# Side-chain chemistry of a minibinder against an MSMEG_0570 family protein

A protein surface that mixes aromatic, polar and charged groups poses a double problem: a binder must shield the nonpolar parts from water while leaving the polar ones with suitable partners. The bacterial MSMEG_0570 family nitrogen starvation response protein presents such a site, approached here by a helical minibinder of 82 residues. All structures and binding outcomes are predictions, with no affinity measurements behind them.

Target sequence: MPEIYFHVRWPDGVTQRCYSPSTVVEDYLVAGREYELTDFVERSRTALGIAGERVKEKFGFYCTGASDQLAQIERTAVVYAAADGAKVTVESLVNADGSRR

Starting design: SPKEEFKSIVRKIKSLLANGASKSDLKKAIEELKKLVEDKGFKEEVKEEVSKLEIMINKYDDSPEDYSWIMHHLNYMLDFVN

Folding the sequences together gives this model.
Amino acid sequence: MPEIYFHVRWPDGVTQRCYSPSTVVEDYLVAGREYELTDFVERSRTALGIAGERVKEKFGFYCTGASDQLAQIERTAVVYAAADGAKVTVESLVNADGSRR
Amino acid sequence: SPKEEFKSIVRKIKSLLANGASKSDLKKAIEELKKLVEDKGFKEEVKEEVSKLEIMINKYDDSPEDYSWIMHHLNYMLDFVN
Repeated sequence: MPEIYFHVRWPDGVTQRCYSPSTVVEDYLVAGREYELTDFVERSRTALGIAGERVKEKFGFYCTGASDQLAQIERTAVVYAAADGAKVTVESLVNADGSRR
Repeated sequence: SPKEEFKSIVRKIKSLLANGASKSDLKKAIEELKKLVEDKGFKEEVKEEVSKLEIMINKYDDSPEDYSWIMHHLNYMLDFVN
């Protein structure tokens, strides 16, 4: 049960279901909280970096899922970078079975 | 098609893993996948993901953590070749 999903809402209302291979993301993102765009990206980068490293400790390579998820977040954030006061909302954190954390 | 054959083998591996199949059975299915990607001209990125899967299965210790990471990697591979 190390995997967790965080559901985010981007500034224009577009939602995204994000994967983390570790529950460590709970230390960086809080369900129901709104974050400045750059703060959200920084928190996501830190959390996914730690999560991916845990996979690397076991298997010897950095978690593909974590790196792909971070790349998706970073690409999407570029879309909103020019938006005035852009905010990202973490709507929920859920277990693999869909139950809320 | 080679792409559909790839997905079929990945789905077989998912089923084997979910049903508690032996490492021997899992490794046999991985050898099928390795042969497919070598023989049918898949991109290096696809071959790299198959190599990672092989490492994960070789080190798999039946823990919920390993199961979760391996299952996610298998799902990633299904999406990656679409």

The binder meets the target through helices 3 and 4 and the loop between them. Each variant is made from, and compared with, the best design so far. Residues belong to the binder unless marked as the target's.

## 1. P64E, M71R and D79K

With P64E, M71R and D79K, all in helix 4, computed binding goes up, and the changes are kept. Position 64 still only grazes target M1 and P2, R71 begins to brush target M1 and E3, and position 79 has no lasting contact. Elsewhere, Y60 meets target F59, and W69 trades target P2 for target R54. No single change can be credited.

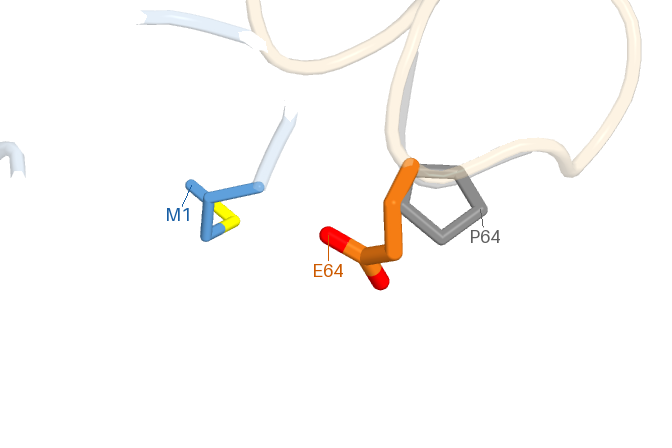
P64E near target M1, with the old side chain gray, the new one orange and the target blue. Dashes in these pictures mark polar contacts in a single prediction; the discussion ignores those that don't recur across predictions.

## 2. E49I

E49I, in helix 3, is predicted to be harmful. Isoleucine still rests against target T64 but cannot form glutamate's hydrogen bond to it. H73 gains hydrogen bonds to that threonine, apparently without making up for this loss and others at target K58 and F59.

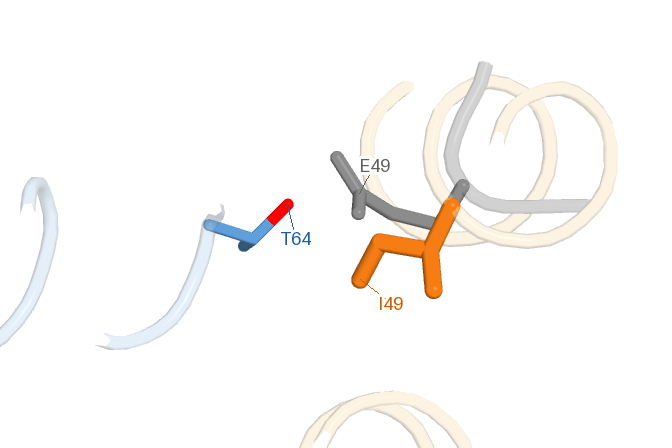
E49I beside target T64.

## 3. H72F

Computed binding goes down with H72F in helix 4. Phenylalanine keeps histidine's contact with target Y19 and adds target G65, so the contacts do not explain the decline.

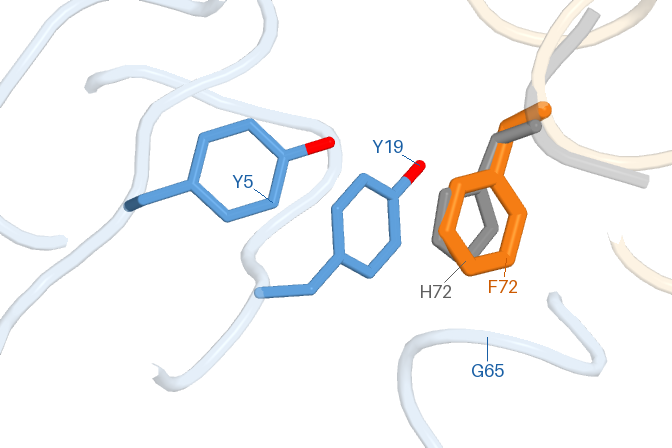
H72F with target Y5, Y19 and G65.

## 4. K27L and H72F

Together, K27L and H72F are predicted to stabilize the complex, and both are carried forward. Where histidine touched only target Y19, the ring now also reaches target S20, P21, C63 and G65. New hydrogen bonds join K52 to the backbone of target Y62, S68 to that of target E3, and N75 to target Y19.

Only K27L separates this variant from the previous one, yet position 27, in helix 2, has no lasting target contact before or after. It may help seat the ring indirectly, though the contacts do not show how.

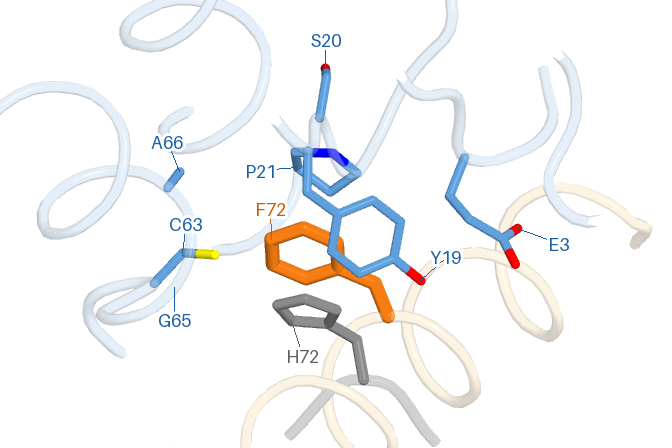
H72F among target Y19, S20, P21, C63 and G65.

## 5. F72V

F72V sends computed binding sharply down. Of the ring's partners, valine retains only target Y19, and the hydrogen bonds gained in variant 4 disappear. A short, branched side chain probably cannot span this patch.

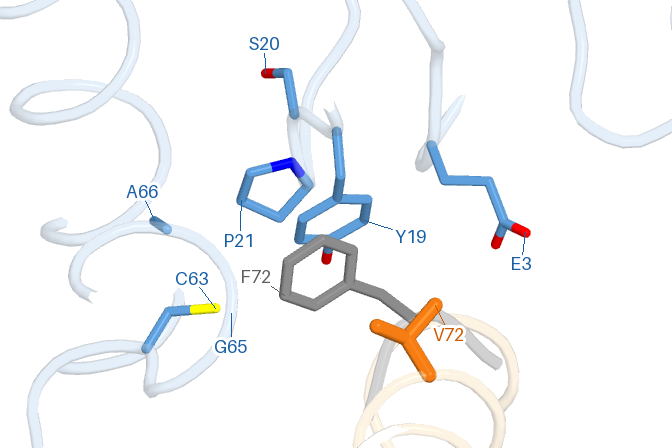
F72V with target Y19, S20, P21, C63 and G65.

## 6. W69F

The helix 4 change W69F is predicted to be helpful and is retained. Phenylalanine gives up tryptophan's contact with target K58 but keeps target P21, R54, V55 and F59. E65 gains a salt bridge to target R54, and D66 settles against target K58 and F59. The smaller ring may let its neighbors approach while still covering the nonpolar surface.

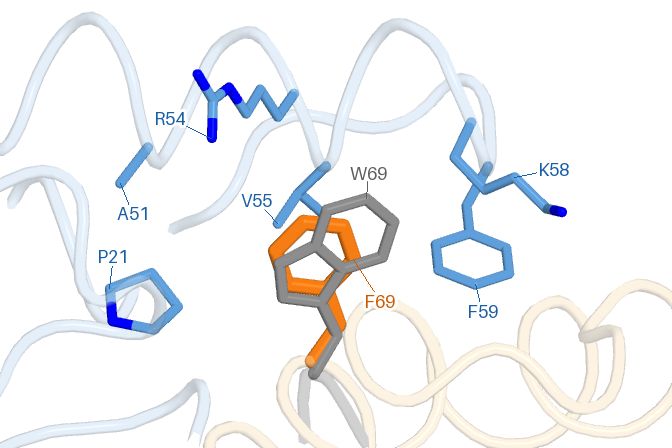
W69F among target P21, R54, V55, K58 and F59.

## 7. E64D

E64D is predicted to be harmless but brings no clear gain, so E64 stays. Glutamate only skims target P2, and the shorter aspartate has no steady partner, suggesting that this contact matters little.

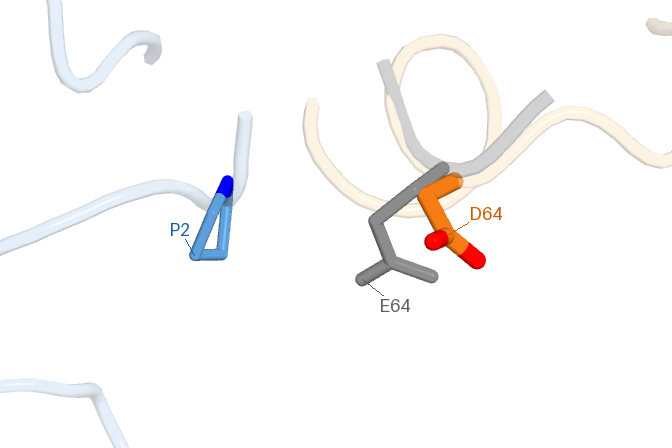
E64D near target P2.

## 8. F69W, F72H and L74I

Combining F69W, F72H and L74I is predicted to destabilize the complex greatly. W69 hydrogen-bonds to the backbone of target P21, but H72 touches only target Y19, and K52 and S68 lose their bonds to the target backbone. Position 74 stays off the interface. Earlier variants cast suspicion on the two reversions, although neither is isolated here.

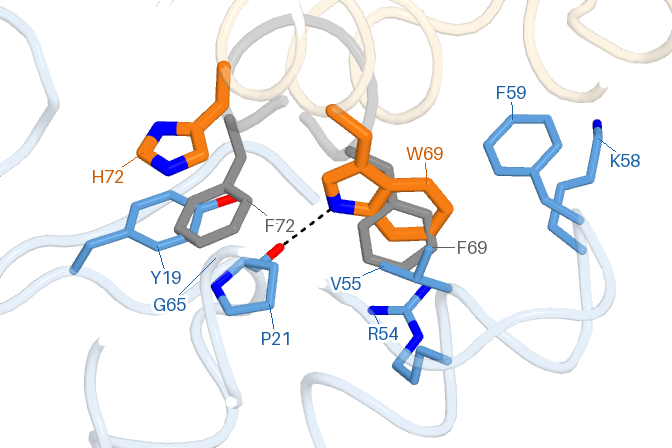
F69W and F72H with target Y19, P21, V55 and F59.

## 9. E45N, K52H and R71M

Computed binding falls steeply with E45N, K52H and R71M. In helix 3, position 45 has no steady partner either way, while H52 keeps target F61 but loses lysine's hydrogen bonds to target Y62 and T64. M71 touches target E3 without arginine's salt bridge. Either polar loss could be responsible.

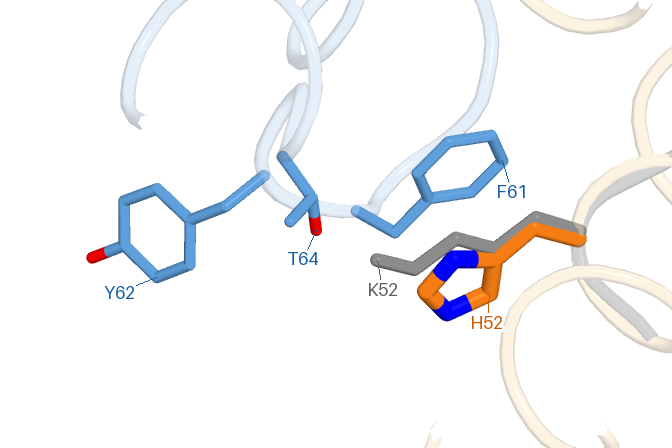
K52H beside target F61, Y62 and T64.

## 10. Y60M, F69S and F72L

Y60M, F69S and F72L are jointly predicted to be very harmful. Loop residue 60 now hardly reaches target F59, S69 merely grazes target V55 and F59, and L72 keeps only target Y19 and P21. Removing three rings probably leaves too much nonpolar surface uncovered.

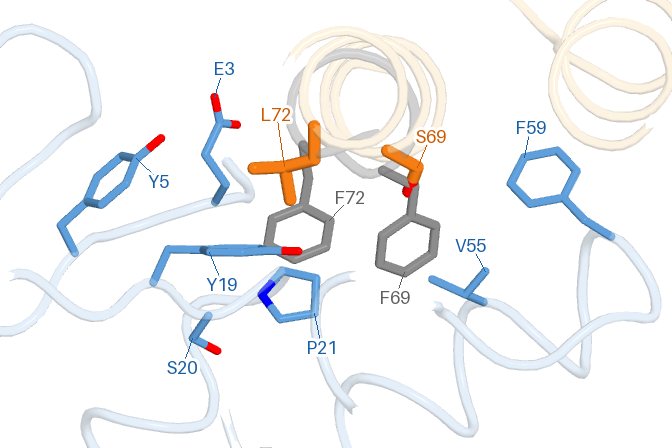
F72L and F69S with target Y19, P21, V55 and F59.

## 11. D61W, D66E and F69W

A large drop in computed binding follows D61W, D66E and F69W. In the loop, W61 forfeits aspartate's salt bridge to target K58, whereas E66 preserves its own. W69 again bonds to the backbone of target P21 as K52 and S68 lose their backbone partners. Lost charge pairing and added bulk may both contribute.

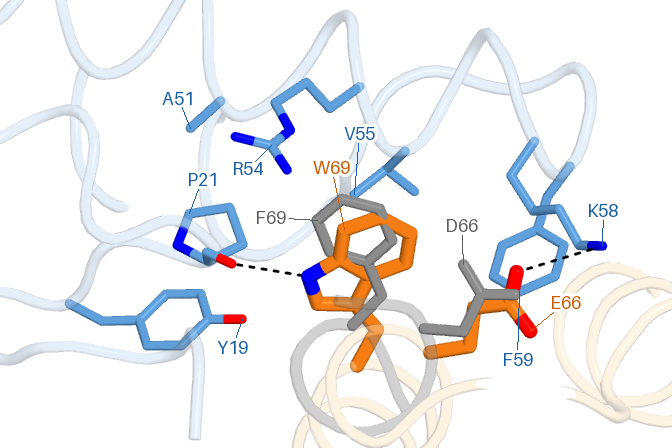
F69W and D66E with target P21, R54, K58 and F59.

## 12. E64D, D66A and Y76F

The set E64D, D66A and Y76F, all in helix 4, is predicted to destabilize the complex. Alanine removes the salt bridge from position 66 to target K58. F76 still lies against target T64, G65 and D68 but lacks the hydroxyl that bonded to the aspartate. Since E64D alone appears harmless, these polar losses are the likelier causes.

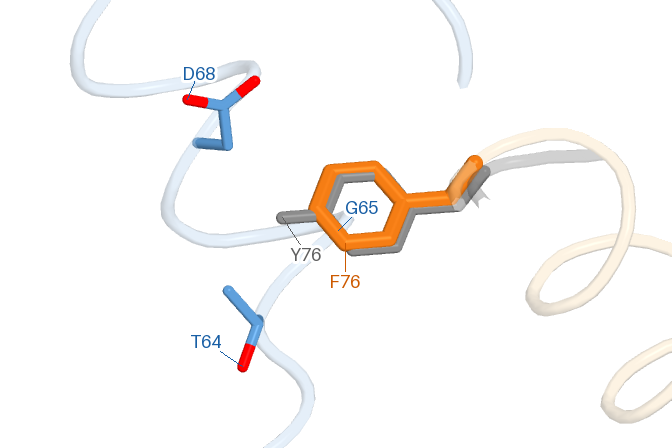
Y76F beside target T64, G65 and D68.

## 13. K52V, N75W and Y76Q

With K52V, N75W and Y76Q, computed binding goes far down. The binder cannot be placed reliably, so its new contacts are unknown. The replaced residues supplied hydrogen bonds to target Y62, T64, Y19 and D68, whose disruption is a plausible cause.

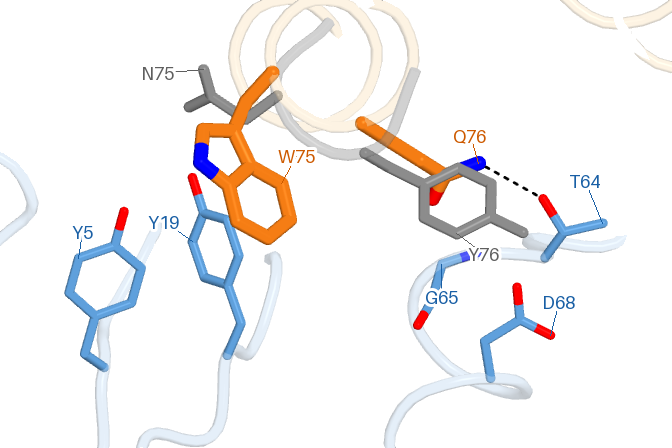
Y76Q and N75W with target Y19, T64 and D68.

## 14. I55S and F69Q

Pairing I55S in helix 3 with F69Q is predicted to be severely harmful. The model offers no trustworthy bound arrangement. I55 had covered target F59 and F61, and F69 a patch including target V55 and F59, surfaces that polar side chains presumably suit poorly.

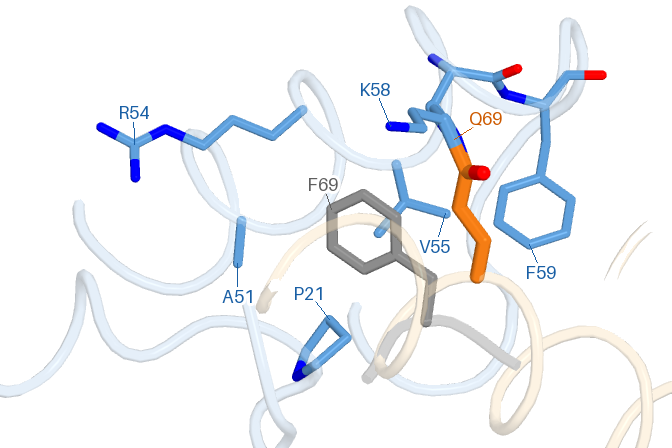
F69Q with target P21, R54, V55 and F59.

## 15. I55Q and F69M

I55Q and F69M bring computed binding down. Q55 keeps target F61 but loses target F59, while M69 keeps target R54, V55 and F59 but loses target P21. The decline is milder than in variant 14, perhaps because these side chains preserve more nonpolar contact.

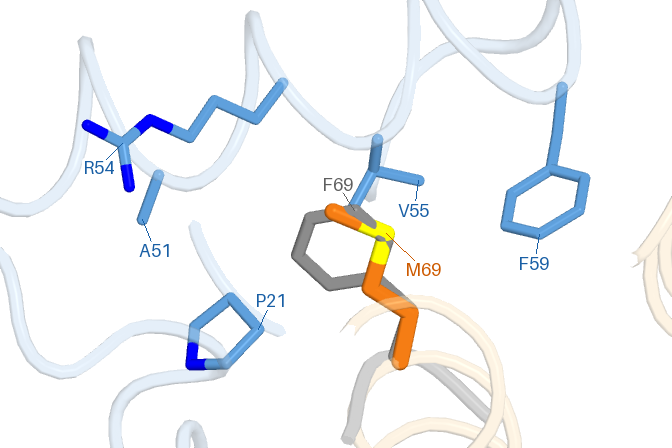
F69M among target P21, R54, V55 and F59.

## 16. I55M and K59V

The helix 3 changes I55M and K59V are predicted to destabilize the complex markedly. Both original residues lean on target F59, and I55 also on target F61. The new geometry is too uncertain to interpret, but the outcome suggests that hydrophobicity alone is insufficient here.

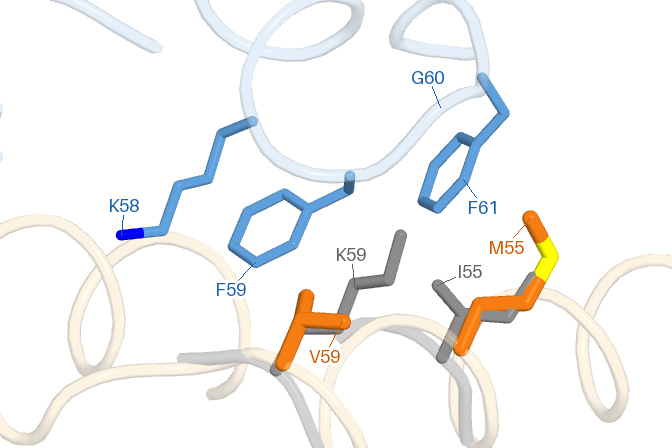
I55M and K59V with target K58, F59, G60 and F61.

## What the target asks of a binder

The best design overall is variant 6, which carries K27L, P64E, W69F, M71R, H72F and D79K. Its computed binding is far above that of the starting design, and its interface is modelled with confidence.

Final design: SPKEEFKSIVRKIKSLLANGASKSDLLKAIEELKKLVEDKGFKEEVKEEVSKLEIMINKYDDSEEDYSFIRFHLNYMLKFVN

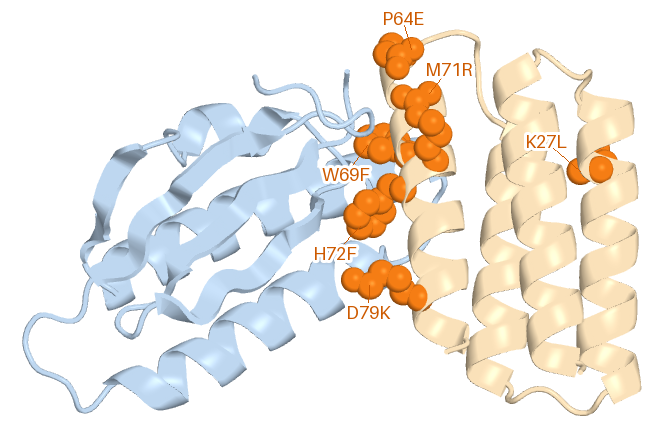
The final complex, with the target pale blue, the binder pale orange and side chains that differ from the start as orange spheres.

The predictions favor two phenylalanines on helix 4: F69 against target P21, R54, V55 and F59, and F72 across target Y19, S20, P21, C63 and G65. The advantage of F72 appears only in the company of L27. On helix 3, I55 and M56 cover target F59 and F61, with K59 and the loop's Y60 alongside.

Around this core, the favored design matches polar groups. D61 and D66 pair with target K58, E65 with target R54, and R71 with target E3. Hydrogen bonds link E49 and K52 to target T64, S68 to target E3, N75 to target Y19, and Y76 to target D68. Most of these positions are changed only in combination or not at all, so their individual worth is uncertain.

The predictions disfavor tryptophan at 69, valine at 72 and isoleucine at 49. Less directly, they argue against small or polar residues at 55 and 69, and against removing the surrounding salt bridges and hydrogen bonds.